Client: My target is bacterial 2-amino-4-hydroxy-6-hydroxymethyldihydropteridine pyrophosphokinase: MGKRVYLGLGSNLGNKEQIIKKAIDRIGERVGTVAAVSSFYKTEPWGYQSVHTFCNAAIAVDTDLSPEEVLLAVQAIERELGSKNHRKSDGSYADRLIDIDLLDYDGEVVDSYALVLPHPYMHKRTFVMEPLAEIAPQWRHPVLGKTAAEILAGLHA

How does this 87-residue minibinder sit on it? SFVEEVEEILEKILELLKEYDEKGEYDEELDDKIYENIERLMELLRKDKNFEEARKIFKEIDKKGIQFFYEGKPMLFEELLDKVKSE

In silico complex, binder last:
Amino acid sequence: MGKRVYLGLGSNLGNKEQIIKKAIDRIGERVGTVAAVSSFYKTEPWGYQSVHTFCNAAIAVDTDLSPEEVLLAVQAIERELGSKNHRKSDGSYADRLIDIDLLDYDGEVVDSYALVLPHPYMHKRTFVMEPLAEIAPQWRHPVLGKTAAEILAGLHA
Amino acid sequence: SFVEEVEEILEKILELLKEYDEKGEYDEELDDKIYENIERLMELLRKDKNFEEARKIFKEIDKKGIQFFYEGKPMLFEELLDKVKSE
């Protein structure tokens, strides 16, 4: 059986949907069984698509890994698919090809230097709460006591 | 005033983010300018600490879904405020 985990994924460079799908495949290989995948949500903040606009998704995963092991695994996947660890001067990437956030781990509340759960900003991020509410509208934030659907509704207000 | 200073810096950041987005490729100079103005905004928040007024402004901007990088992670403006407040 295992623990239910929710992850947020984002990409703003390259073939964004393909990169997110590749990250999901790697998560399925190294983190656990992918139980749900949201639609891909694209932001158009200036009224049009651009090369650097973000594409975001959320997934549900059932895992036997600890919260810390999940964090290390997603960080390794981020590095393997692309990174933003230094400034670029000759064509190397500065933006992240993929960003993977650990949103929730079985409703656990963790507050350590390395890991804060639930994700400290998730409830303020439409680009997180829209895809999350699609796949898990009744998921309840363990600190706020609100469902994903309720949190998303408040962001639109 | 505090509000005018916040809005001035925020307008500059948004202008640079739009310019960077329209460029369509990595630009170190634009990236550096964005970072500098984000730091200016954080310093103003640290000094003035008028978090309630800043939060109102940032919430309206964040509704557009504009993300920017800070310390290697995409962020929203209200998150910068929370970071400063927690220091």

Consultant: The structures and binding effects here are computed, with no experiment behind them. The binder's first helix meets the target's Trp46 loop, its strands lie against target Phe54 and Asp99, and its last helix reaches target Tyr121 and Arg125.

Client: What about binder Tyr26 to Phe with Pro74 to Gln?

Consultant: Tyr26, in a loop, rests on target Ala94. Pro74, in the second strand, contacts target Phe54 and Asp99, with a backbone hydrogen bond to Arg125. Predicted affinity rises sharply, making this the current lead. Phe26 only grazes target Leu13. Gln74 packs against target Phe54 and Phe127, hydrogen-bonds to Asn56, and makes backbone bonds to Asp99 and Arg125. Its amide and backbone NH, both absent from proline, probably help, though this pairing cannot establish that.

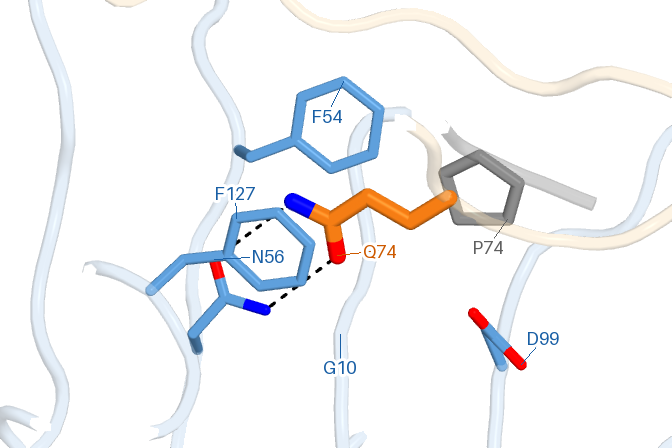
Pro74 to Gln near target Phe54, Asn56 and Asp99, with the old side chain gray, the new orange and target residues blue. Throughout, dashed lines are the polar contacts of just the one model drawn; the text counts only contacts that most of the models share.

Client: And Phe26 to Ile with Ile66 to Val?

Consultant: Phe26 grazes target Leu13, while loop residue Ile66 sits on target Pro45 and Trp46. Predicted affinity holds level, so the lead stays. Ile26 finds target Leu97 while the shorter Val66 loses most of its packing, possibly an even trade.

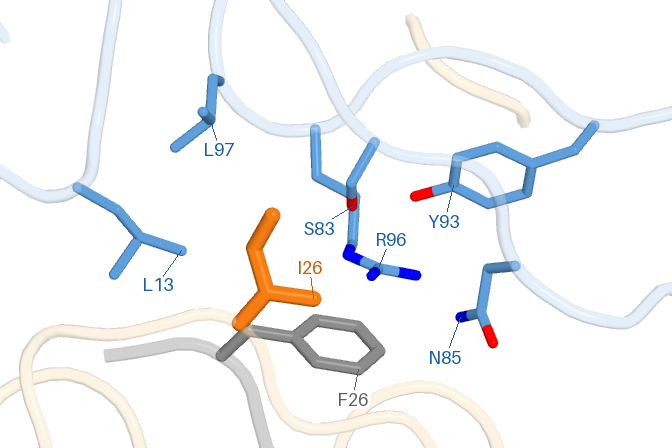
Phe26 to Ile near target Leu13 and Leu97.

Client: Lys18 to Gly?

Consultant: Lys18, in the first helix, lies against target Trp46. The change is predicted to destabilize the complex and is dropped. Gly18 merely brushes target Val51; glycine leaves the ring uncovered and may loosen the helix.

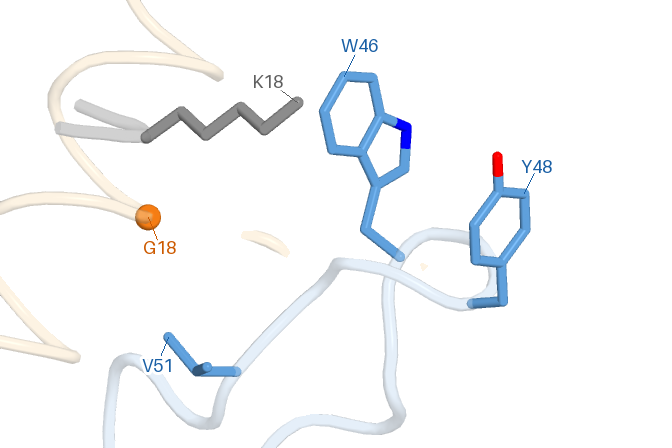
Lys18 to Gly near target Trp46, Tyr48 and Val51.

Client: Lys64 to Asn?

Consultant: This third-helix lysine just reaches target Pro45. Predicted affinity falls, so Lys64 stays. Asn64 hydrogen-bonds to the backbone of target Pro45 and packs against it and Trp46, gains that leave the decline unexplained.

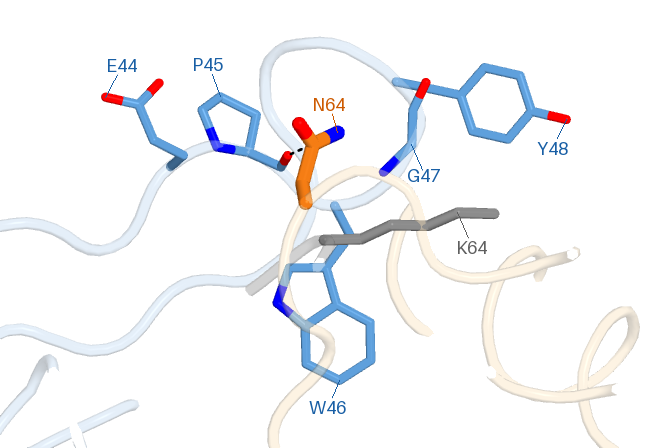
Lys64 to Asn near target Pro45 and Trp46.

Client: How do Gly65 to Ile and Phe68 to Pro fare?

Consultant: Loop residue Gly65 skims target Thr43 and Pro45; Phe68, in the first strand, skims target Phe54. Predicted affinity falls steeply, and both changes are discarded. No reliable binding arrangement emerges. Isoleucine might crowd the loop, or proline disrupt the strand.

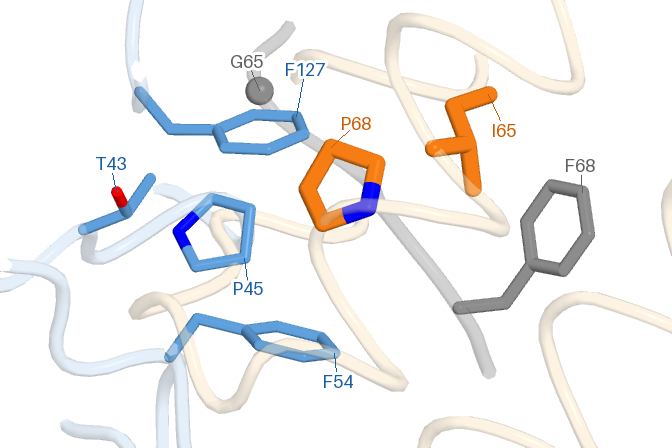
Gly65 to Ile and Phe68 to Pro, overlaid on the earlier pose near target Thr43, Pro45 and Phe54.

Client: Binder Glu78 to Lys with Lys83 to Tyr?

Consultant: Both sit in the last helix, without lasting target contact. The pair is predicted to destabilize the complex greatly and is dropped. The binder's placement becomes uncertain. An added positive charge near target Lys124 could be unwelcome, but neither change is tested alone.

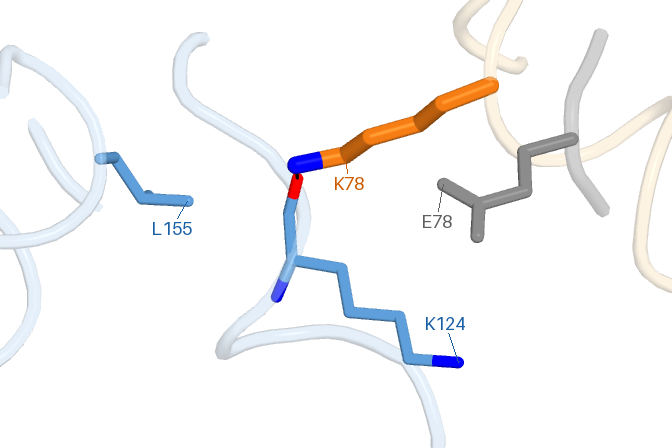
Binder Glu78 to Lys near target Lys124 and Leu155.

Client: Asp31 to Leu with Phe68 to Val?

Consultant: Asp31, in the second helix, has no persistent partner here, and Phe68 skims target Phe54. Predicted affinity barely moves, and the lead stands. Leu31 packs against target Tyr93 and Asp95 without evident benefit. Val68 keeps the light contact, suggesting an aromatic ring is dispensable there.

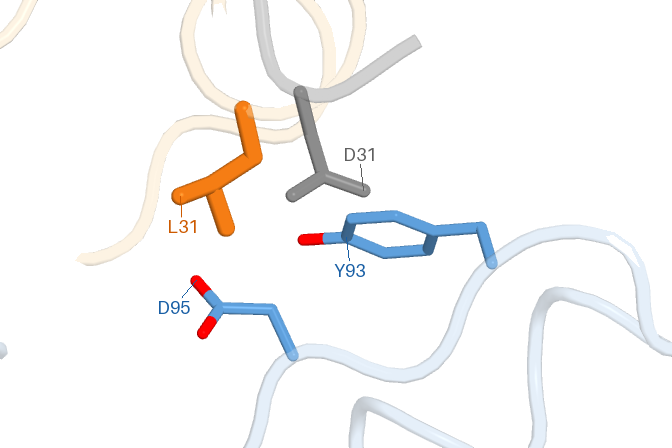
Asp31 to Leu near target Tyr93 and Asp95.

Client: Leu14 to Phe with Ile66 to Phe?

Consultant: Leu14, in the first helix, brushes target Trp46, and Ile66 covers target Pro45 and Trp46. Predicted affinity is about unchanged, so neither is adopted. Phe14 has no stable partner and Phe66 packs only on target Pro45, so the added bulk apparently buys nothing.

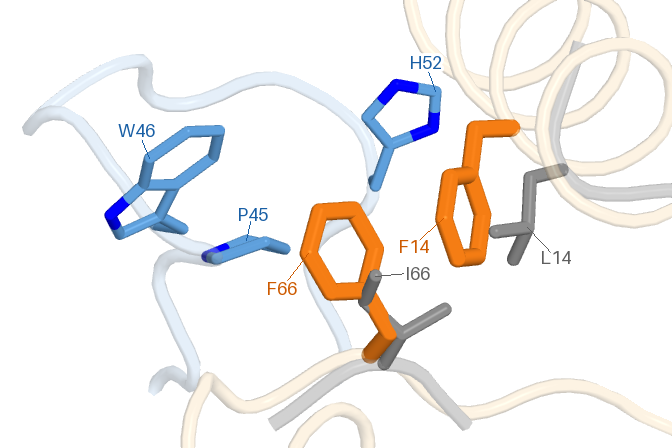
Ile66 to Phe and Leu14 to Phe near target Pro45 and Trp46.

Client: Phe69 to Lys with binder Glu78 to Asp?

Consultant: Phe69, in the first strand, nestles against target Asn12, Phe54 and Asp99; binder Glu78 has no regular partner. Predicted affinity falls, leaving the lead in place. Lys69 hydrogen-bonds to target Asn12 and the Arg96 backbone and still meets Phe54, but loses Asp99. Asp78 remains unengaged. Partly burying a charge may cost more than those bonds repay, though either change could be responsible.

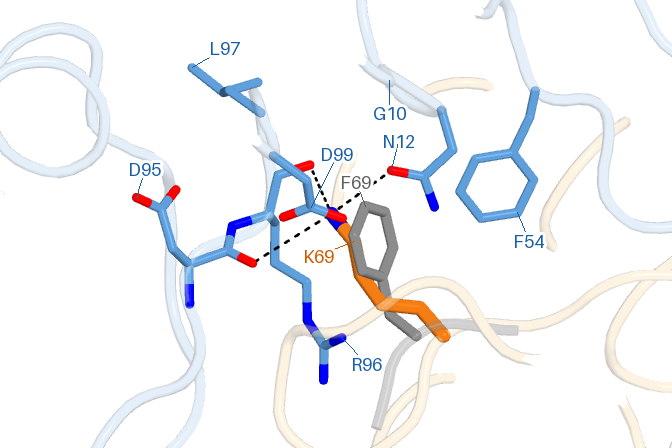
Phe69 to Lys near target Asn12, Phe54, Arg96 and Asp99.

Client: Gly72 to Phe?

Consultant: Gly72, between the strands, lightly touches target Arg96 and Asp99. Predicted affinity falls a long way, so glycine stays. No trustworthy pose remains. The turn probably needs glycine's flexibility or lacks room for a ring.

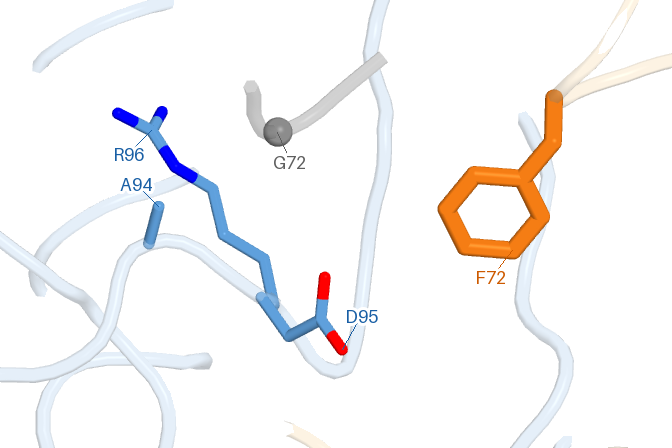
Gly72 to Phe, overlaid on the earlier pose near target Ala94, Asp95 and Arg96.

Client: Gln74 to Asn?

Consultant: Gln74 contacts target Phe54 and Phe127 and hydrogen-bonds to Asn56, Asp99 and Arg125. Shortening it is predicted to destabilize the complex severely, so Gln74 is kept. The variant has no dependable pose. Asparagine offers the same amide one carbon closer to the backbone, suggesting that reach matters.

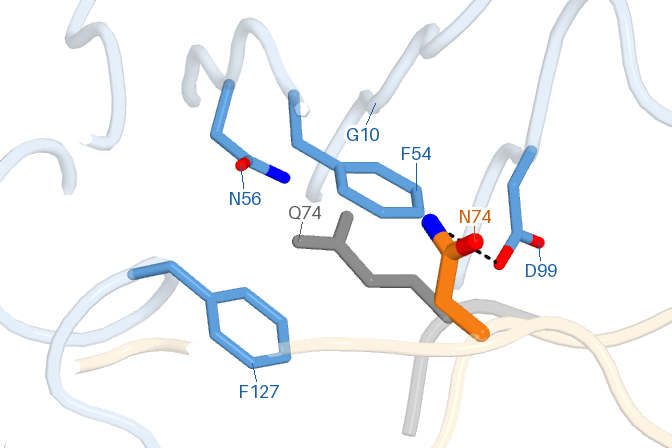
Gln74 to Asn near target Phe54, Asn56 and Phe127.

Client: Phe26 back to Tyr?

Consultant: Phe26 has only its glancing contact with target Leu13. Predicted affinity rises, and this becomes the current lead. Tyr26 packs on target His86 and Ala94, its hydroxyl perhaps suiting that fairly polar loop. The lead now differs from the start only by Gln74, which therefore accounts for the first variant's gain.

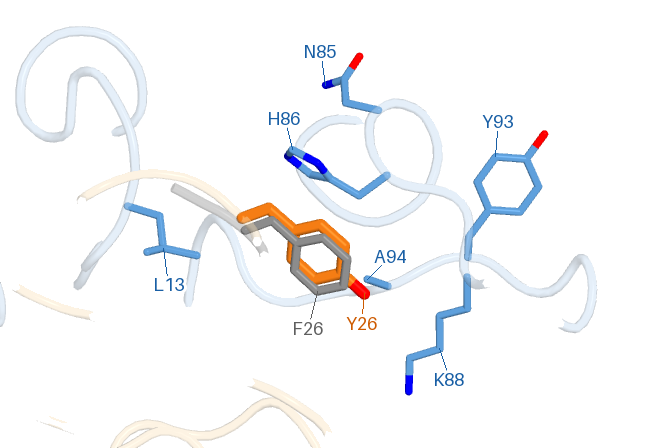
Phe26 to Tyr near target Leu13, His86 and Ala94.

Client: Leu14 to Ile with Met75 to Arg?

Consultant: Leu14 brushes target Trp46, and Met75, in the second strand, brushes target Arg125. Predicted affinity falls heavily, and neither is retained. The modelled placement is unreliable. Arg75 might repel target Arg125, although branched isoleucine could also disturb the helix.

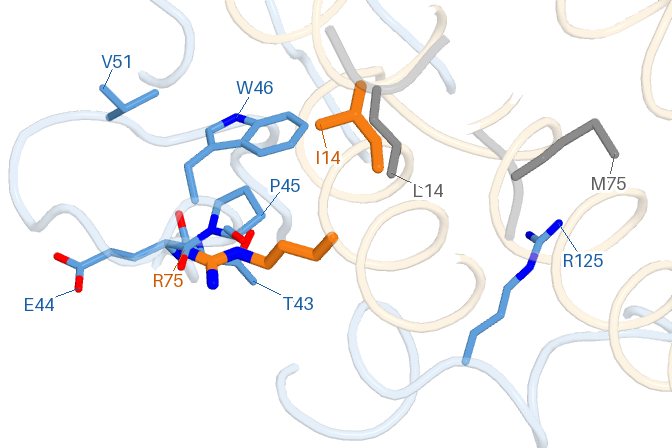
Met75 to Arg and Leu14 to Ile, overlaid on the earlier pose near target Trp46 and Arg125.

Client: Lys18 to Trp with Tyr70 to Trp?

Consultant: In this lead, Lys18 lies along target Trp46 and Tyr48, hydrogen-bonding to the latter. Tyr70, in the first strand, makes no sustained contact. The variant is predicted to destabilize the complex substantially and is set aside. Trp18 shifts to target Gln49 and Val51, Trp70 finds no partner, and binder Asp31 lands near the like charge of target Asp95. Losing lysine's contacts may matter, as with Gly18, but Trp70 could contribute.

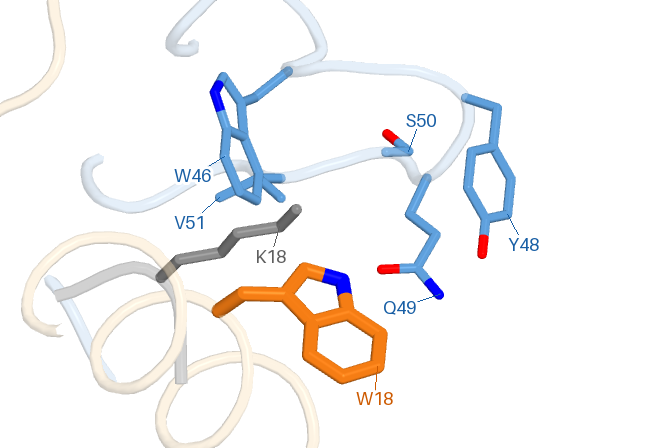
Lys18 to Trp near target Trp46, Tyr48, Gln49 and Val51.

Client: Gly24 to Asn with Phe69 to Met?

Consultant: Loop residue Gly24 shares a backbone hydrogen bond with target Gly14, and Phe69 meets target Asn12, Phe54 and Asp99. Predicted affinity rises strongly, giving a new current lead. Asn24 keeps the backbone bond, packs on target Gly14, and adds hydrogen bonds to its backbone and to target Lys16. Met69 retains phenylalanine's partners, and binder Asp21 gains a bond to target Thr53. Extra polar anchoring and a more pliable hydrophobic side chain could both help.

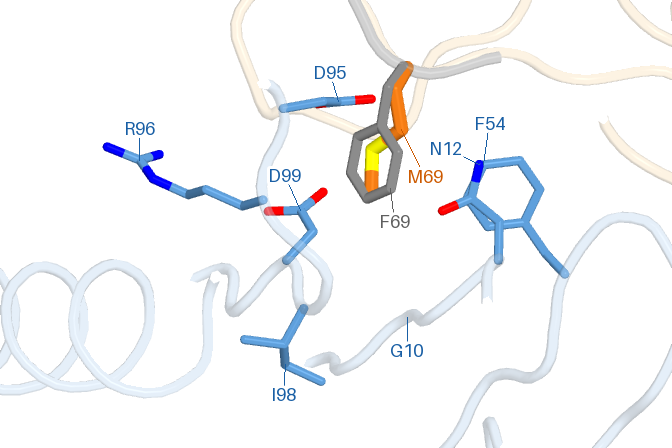
Phe69 to Met near target Asn12, Phe54 and Asp99.

Client: Asn24 back to Gly with Gln74 back to Pro?

Consultant: Asn24 holds target Gly14 and Lys16, while Gln74 bonds to target Asn56 between Phe54 and Phe127. Predicted affinity falls markedly, so both stay. Gly24 only skims target Leu13 and Gly14. Pro74 keeps its Asp99 packing and Arg125 bond on the target but loses the rings, and binder Gln67 takes over Asn56. Met69 evidently cannot offset both reversions.

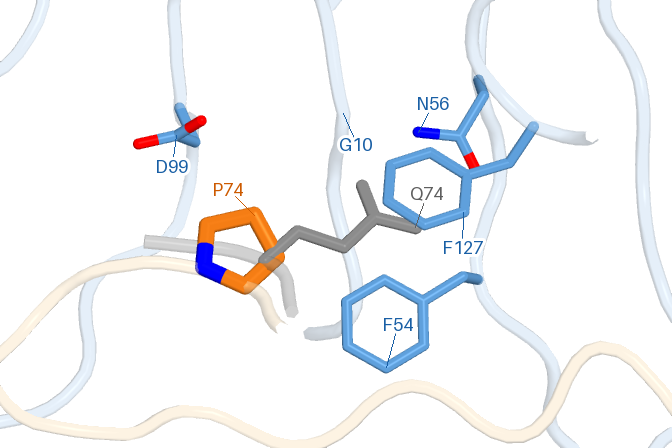
Gln74 to Pro near target Phe54, Asn56, Asp99 and Phe127.

Client: Which design is best overall?

Consultant: The one carrying Gly24 to Asn, Phe69 to Met and Pro74 to Gln. Its predicted affinity is far above the start's, and its interface is modelled with confidence: SFVEEVEEILEKILELLKEYDEKNEYDEELDDKIYENIERLMELLRKDKNFEEARKIFKEIDKKGIQFMYEGKQMLFEELLDKVKSE

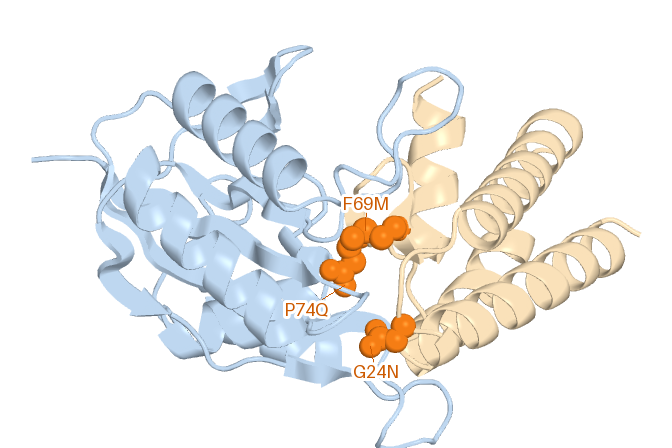
The final complex, target pale blue and binder pale orange, with side chains that differ from the start as orange spheres.

Client: What does this target want from a binder?

Consultant: The predictions most clearly favor glutamine at binder position 74, long enough to reach target Asn56 while packing on Phe54 and Phe127. They also favor tyrosine over phenylalanine at 26, lysine at 18 along target Trp46 and Tyr48, and, as a pair, a small amide at 24 with a flexible hydrophobic residue at 69.

Around these, binder Ile66 covers target Pro45 and Trp46, though other hydrophobic residues seem tolerated. Binder Lys73 pairs with target Glu78, Asp99 and Asp101, and binder Glu79 with target Arg125, although neither is varied.

The predictions argue for keeping binder Gly72 and Lys64 and avoiding asparagine or proline at 74. Less certainly, because the changes come paired, they discourage bulk at 65, proline at 68, and positive charge at 69, 75 or 78.